# Nanobody substitutions against a response regulator receiver

The surface this nanobody covers is formed mainly by two helical stretches and their neighboring loops, where hydrophobic side chains lie among polar and charged ones. It belongs to a response regulator receiver from Thermodesulfobacteriota.

Target sequence: MNKSIRVLVVDDEDRFRENIVRILNDCGLEAEGAEDGEQALNLVKEYEFDVILLDMKMPGLSGEGTLRSMRSTGIDAEVVVLTGHASVSGALSMMELGAFDYLLKPASVSEMLRKVKLAGEKKRQRNKRSASRNMKSDMD

Starting nanobody: EVQLVESGGGLVQAGGSLRLSCVASGITIRDLNLAWYRQPPGNERDWVATILDDWINYADSVKGRFTVSRDNAKNTLYLQMNSLEPEDTATYYCWDYDNEIWGQGTLVTVSS

Modelled complex:
């Protein structure tokens, strides 16, 4: 069964995070929130996500720290970084850590949704291409 | 200053149809990410439908009966409501996700 793109939204600002989760769910995706990096790390160990929207600036474990931990434990969800204008150089740093893309806050809902869909499609296409390549090779 | 004004509500018999309008001012509706919500008497607001660009989604309770569309020339979002049921009785609101702005609402009453 082809399931909806599953998204984790990681941001310490409750109103912003809850609004994004609501928008994504209203659009038919499967979204949930994490209020900090530690909660996000716990969730990704227990559940598989296609896309993670990850805030750069959080108290405690930062967005960069969270991404480093995810990659070190083999989490391959596509990450879209949320950043303010003053933090763009930090977002570029996270691109070097393998983030899919970034969004400048405040981003329009349409821009956010487009990047989430592209990231999710990349994650799912990567898995399907691997499966198809194996099937095609077997038939040859 | 973005404002959303709903209209088109009224009294209708079960099985009937209504078309609600949400007119935006202060911003072009083509650029808005909008939803319809409704508040039944004495209850909380419930999500009805969402439109973002060409992505449209509906609550299960209204699928197949309600249709969302835009008219960019009139800067208006529409909710076409067919096969109305008494459970659809509510004040209907337009919501702008980006600006977090509610309209004032328009009352729909469906009699049996």
């Amino acid at each position: 069964m082809n399931k909806s793109i599953r998204v984790l939204v990681v941001d310490d600002e409750d109103r912003f995070r809850e609004n994004i989760v609501r928008i994504l769910n209203d659009c038919g995706l499967e979204a949930e929130g994490a209020e900090d990096g530690e909660q996000a790390l716990n969730l990704v160990k227990e559940y598989e996500f296609d896309v993670i929207l990850l805030d750069m600036k959080m108290p405690g474990l930062s967005g960069e720290g969270t991404l480093r931990s995810m990659r070190s434990t083999g989490i391959d969800a596509e990450v879209v970084v949320l950043t303010g204008h003053a933090s763009v150089s930090g977002a570029l740093s996270m691109m070097e850590l393998g983030a899919f893309d970034y969004l400048l806050k405040p981003a329009s809902v349409s821009e956010m949704l487009r990047k989430v869909k592209l990231a999710g499609e990349k994650k799912r296409q990567r898995n399907k291409r691997s499966a198809s390549r194996n099937m095609k090779s077997d038939m040859d | 200053e973005v404002q959303l004004v709903e209209s088109g509500g009224g009294l209708v018999q079960a099985g009937g149809s209504l078309r609600l309008s949400c007119v935006a001012s202060g911003i072009t509706i083509r650029d808005l990410n909008l939803a319809w919500y409704r508040q039944p008497p004495g209850n909380e607001r419930d999500w009805v439908a969402t439109i973002l660009d060409d992505w449209i989604n509906y609550a299960d309770s209204v699928k197949g009966r309600f249709t969302v569309s835009r008219d960019n020339a009139k800067n208006t979002l529409y909710l076409q409501m067919n096969s109305l049921e008494p459970e659809d009785t509510a004040t209907y609101y337009c919501w702008d996700y980006d600006n977090e702005i509610w309209g004032q609402g328009t009352l729909v009453t469906v009699s049996s």

Numbering runs sequentially along each chain, without an antibody scheme. All structures and effects on binding described here come from computation, not experiment.

## Asparagine 33 to aspartate and aspartate 98 to serine

The binder's Asn33, in CDR1, hydrogen bonds to target Ser110. Its Asp98, in CDR3, rests against target Val109 and bonds to that residue's backbone. The variant is predicted to bind worse. No reliable pose emerges to show which substitution is responsible, and the starting design stays.

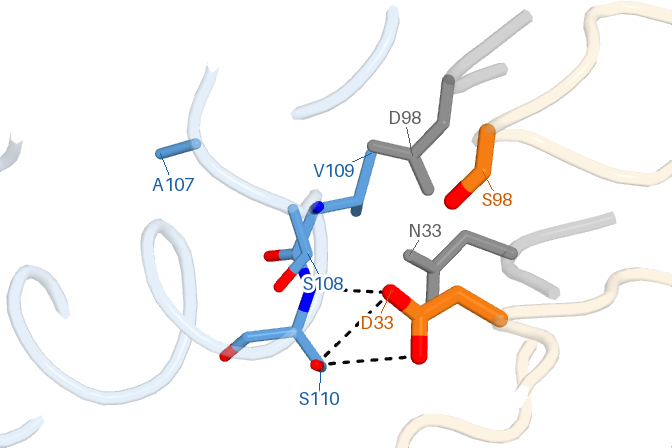
Asparagine 33 to aspartate and aspartate 98 to serine near target Val109 and Ser110, with old side chains gray, new ones orange and target residues blue. Dashes in these pictures mark polar contacts in a single prediction; the description keeps to bonds found in a majority of the models.

## Aspartate 53 to glutamine and asparagine 57 to tyrosine

In CDR2, Asp53 hydrogen bonds to target Ser110, while Asn57 bonds to the backbone of target Asp26 and touches Cys27. Predicted affinity falls. The binder's placement is uncertain, but tyrosine may be too bulky to replace a small amide beside the target backbone.

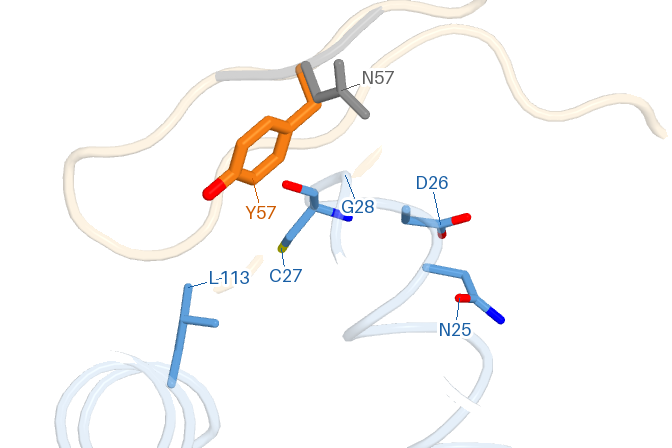
Asparagine 57 to tyrosine, overlaid on the earlier pose near target Asp26 and Cys27.

## Glutamate 100 to aspartate

Glu100 of CDR3 hydrogen bonds to target Asn19. Shortening it is computed to be unfavorable. The new contacts cannot be assigned, though with the charge preserved, lost reach is a plausible cause.

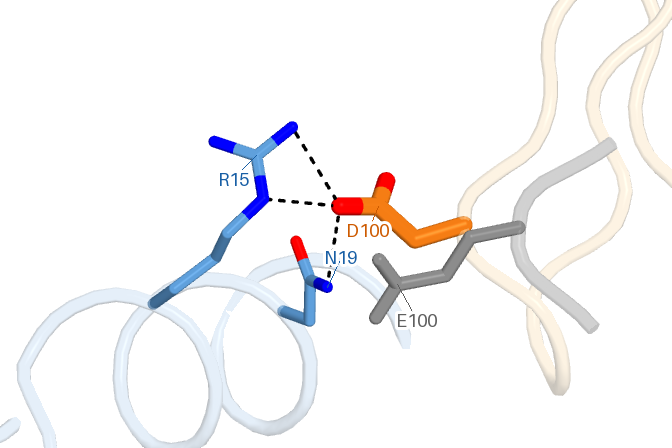
Glutamate 100 to aspartate beside target Arg15 and Asn19.

## Tryptophan 55 to tyrosine and aspartate 98 to asparagine

Trp55 of CDR2 lies against target Cys27, Leu29, Leu113 and Lys117, and binder Asp98 bonds to the backbone of target Val109. The predicted effect is negative, with no dependable pose. A smaller ring may cover less hydrophobic surface, or the neutral amide may accept a hydrogen bond less well.

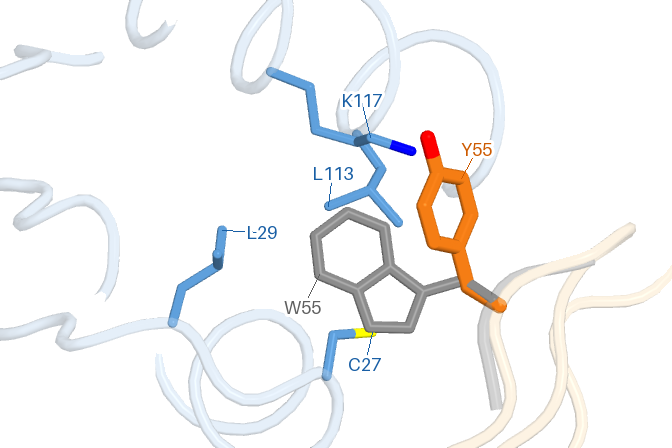
Tryptophan 55 to tyrosine, overlaid on the earlier pose near target Leu29, Leu113 and Lys117.

## Asparagine 33 to aspartate

Binder Asn33, the partner of target Ser110, now changes alone. The result is a predicted loss, so the starting design remains the best design so far. The geometry is unresolved, but since the two side chains are similar in size, a charge near hydrophobic target Val109 may be the difficulty.

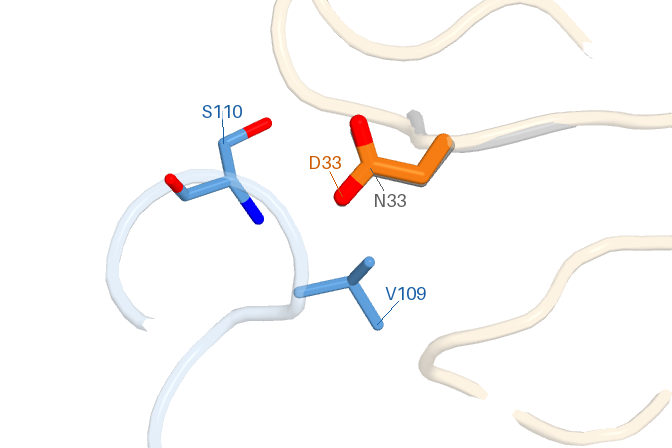
Asparagine 33 to aspartate, overlaid on the earlier pose near target Val109 and Ser110.

## Asparagine 33 to valine and tyrosine 97 to tryptophan

Binder Asn33 bonds to target Ser110, while Tyr97 of CDR3 touches target Ile23 and Asp26 and hydrogen bonds to the latter. Predicted affinity rises sharply, and both substitutions are carried forward.

Val33 now contacts target Val109, Ser110 and Leu113, and Trp97 meets target Ile23 and Val109. The pose shifts: binder Trp47 and Thr50 gain bonds to the backbone of target Asp26, binder Asp53 loses its bond to Ser110, and binder Leu52 leaves Cys27 and Val109. Better hydrophobic coverage probably helps, though neither substitution can take sole credit.

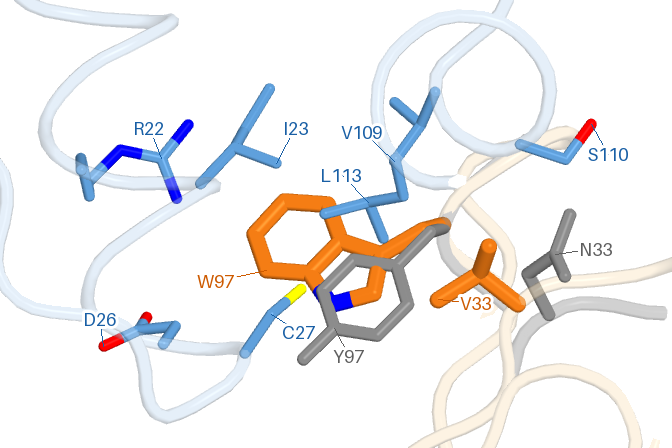
Asparagine 33 to valine and tyrosine 97 to tryptophan near target Ile23, Val109 and Leu113, with the old binder overlaid on the new pose.

## Leucine 52 to phenylalanine

Leu52 of CDR2 now sits against target Leu113 and Arg114. Phenylalanine brings a large predicted gain and joins the best design so far.

The ring keeps both contacts and adds target Ser110. Binder Asp53 and Asp54 form salt bridges with target Lys117, while binder Tyr37, Trp47 and Thr50 lose their hydrogen bonds to target Asp26. The broader side chain likely fits the helix better and settles CDR2 where its acids can reach the lysine.

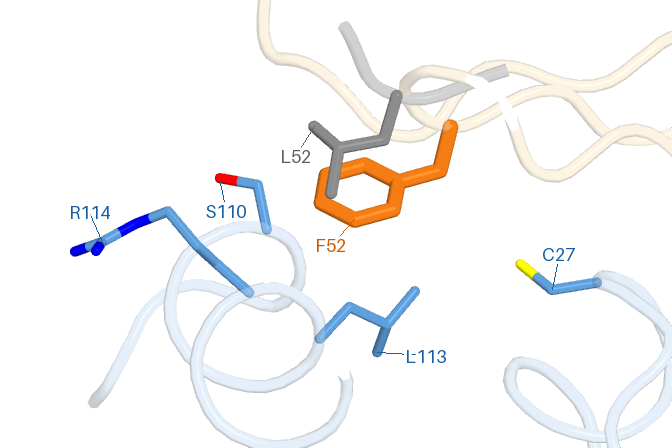
Leucine 52 to phenylalanine beside target Ser110, Leu113 and Arg114.

## Tryptophan 55 to isoleucine and aspartate 98 to serine

Binder Trp55 covers target Cys27, Leu29, Leu113 and Lys117, and binder Asp98 now bonds to both the backbone and side chain of target Ser110. This variant is predicted to bind much worse and cannot be placed reliably. Both replacements are smaller, so lost packing and lost hydrogen bonds may each contribute.

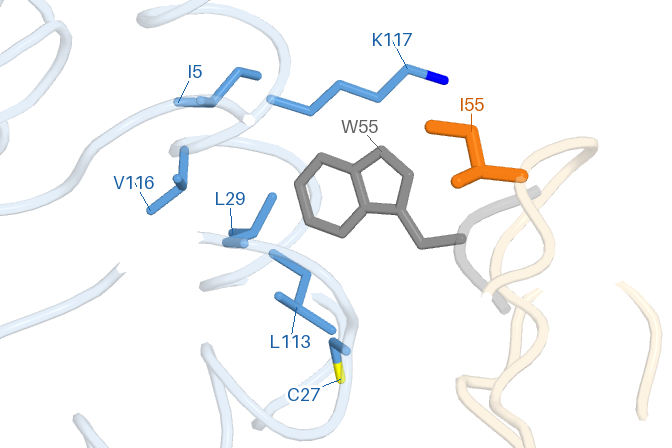
Tryptophan 55 to isoleucine among target Cys27, Leu29, Leu113 and Lys117.

## Isoleucine 56 to valine and aspartate 98 to tryptophan

Ile56 of CDR2 only grazes target Cys27, whereas binder Asp98 holds target Ser110. The pair is computed to be strongly unfavorable. Without a trustworthy pose the cause remains open, although trading a small hydrogen bond acceptor for a bulky ring seems the more disruptive change.

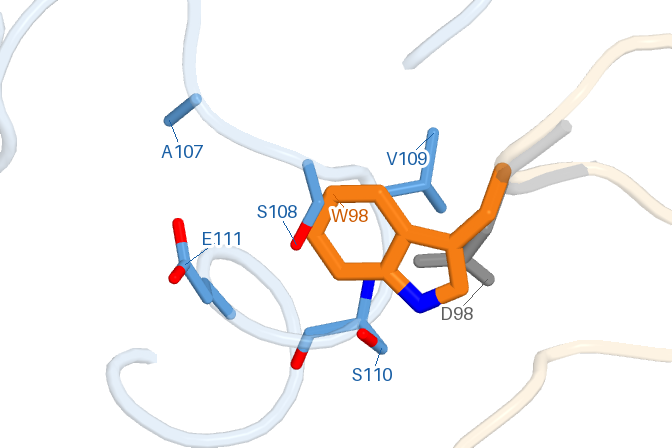
Aspartate 98 to tryptophan, overlaid on the earlier pose near target Ser108, Val109 and Ser110.

## Asparagine 57 to aspartate

Binder Asn57 hydrogen bonds to the backbone of target Asn25 and lies against Cys27 and Gly28. Predicted affinity falls steeply. No convincing pose is found, but chemistry suggests a reason: asparagine can donate a hydrogen bond to a backbone carbonyl, and aspartate cannot. Its charge may also repel target Asp26.

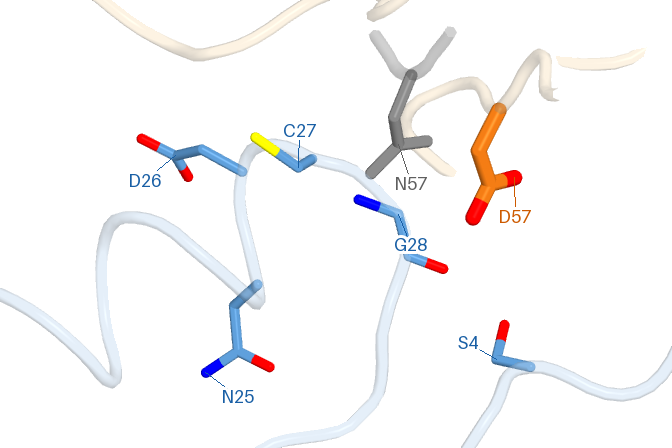
Asparagine 57 to aspartate beside target Asn25, Asp26, Cys27 and Gly28.

## Aspartate 54 to asparagine and asparagine 57 to arginine

In CDR2, Asp54 pairs with target Lys117, and Asn57 bonds to the backbone of target Asn25. A large predicted loss follows, leaving the contacts uncertain. Neutralizing position 54 would remove a salt bridge, and arginine may be too long for position 57.

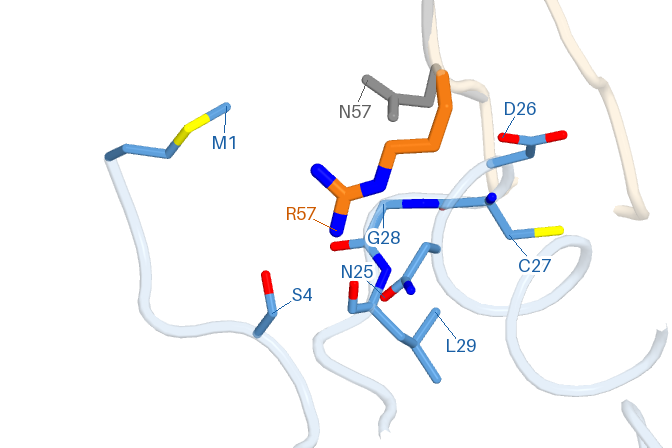
Asparagine 57 to arginine, overlaid on the earlier pose near target Asn25, Asp26 and Gly28.

## Threonine 28 to alanine

Thr28 of CDR1 makes no consistent contact with the target. Predicted affinity is essentially unchanged, probably because alanine makes none either. The substitution is not kept.

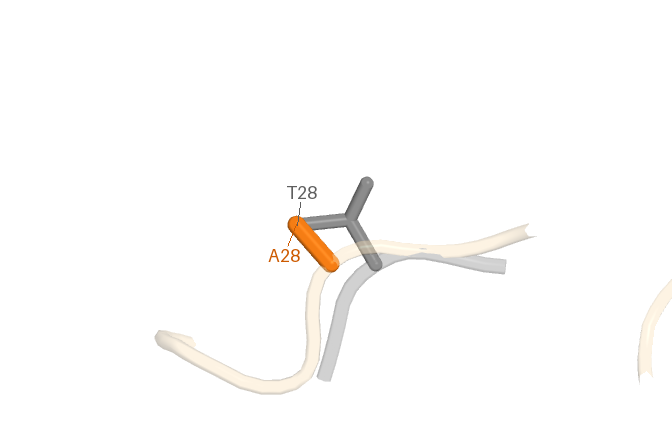
Threonine 28 to alanine, with no target residue close enough to draw.

## Arginine 30 to serine

Arg30, also in CDR1, has no regular partner on the target. The predicted effect is about neutral, and arginine stays. Serine likewise finds no partner, suggesting that this charge matters little to the interface.

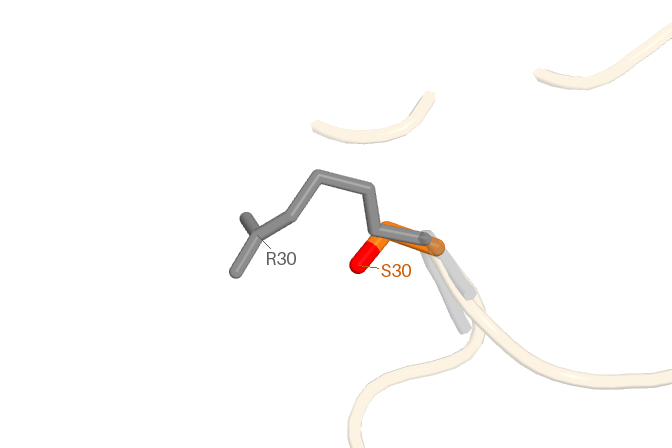
Arginine 30 to serine, with no target residue within drawing range.

## Leucine 32 to methionine and tryptophan 97 to tyrosine

Leu32 of CDR1 brushes target Ser110, and binder Trp97 contacts target Arg22, Ile23 and Val109. The variant is predicted to bind better and becomes the best design so far.

The restored Tyr97 keeps target Ile23 and Val109 and hydrogen bonds to Asp26, while binder Met32 has no lasting target contact. Binder Trp55 exchanges target Cys27 for Ile5, and binder Asn57 adds a bond to the backbone of target Asp26. The tyrosine hydroxyl may explain the improvement, though an indirect effect of methionine cannot be excluded.

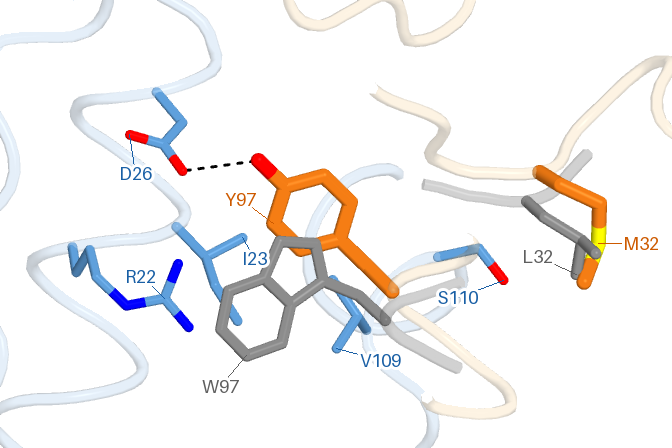
Leucine 32 to methionine and tryptophan 97 to tyrosine near target Ile23, Asp26, Val109 and Ser110.

## Tryptophan 55 to aspartate and asparagine 57 to isoleucine

Binder Trp55 spans target Ile5, Leu29, Leu113 and Lys117, while binder Asn57 bonds to the backbone of target Asn25 and Asp26. The predicted effect is strongly negative.

Asp55 forms a salt bridge with target Lys117, but binder Asp53 loses its own, and Ile57 touches only target Gly28. The new ion pair apparently cannot repay the lost packing and backbone bonds.

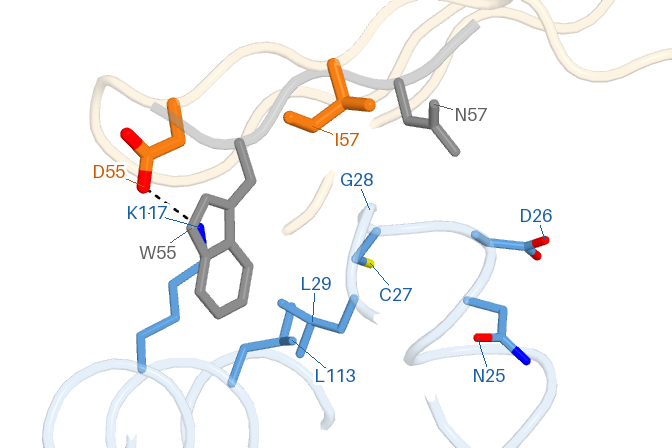
Tryptophan 55 to aspartate and asparagine 57 to isoleucine near target Gly28, Leu29, Leu113 and Lys117.

## What this target wants from a binder

The best design overall carries leucine 32 to methionine, asparagine 33 to valine and leucine 52 to phenylalanine. It is predicted to bind far better than the start, with a confidently modelled interface.

Final nanobody: EVQLVESGGGLVQAGGSLRLSCVASGITIRDMVLAWYRQPPGNERDWVATIFDDWINYADSVKGRFTVSRDNAKNTLYLQMNSLEPEDTATYYCWDYDNEIWGQGTLVTVSS

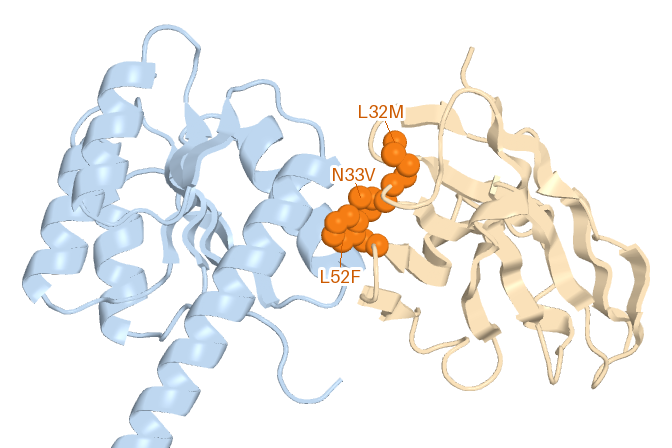
The final complex, with the target pale blue, the binder pale orange and side chains that differ from the start as orange spheres.

The predictions favor hydrophobic coverage around target Val109 and Leu113, supplied by binder Val33, Phe52 and Trp55. At binder position 97, tyrosine combines aromatic packing with a bond to target Asp26. They also favor well-placed polar groups on the binder: Asn57 against the backbone of target Asn25 and Asp26, Asp98 at target Val109 and Ser110, and Asp53 and Asp54 beside target Lys117.

The predictions argue against aspartate at binder positions 33 and 57 and, in the starting design, against shortening Glu100. Every variant that replaces binder Trp55 or Asp98 is also predicted to bind worse, so although neither is changed alone, both are best retained.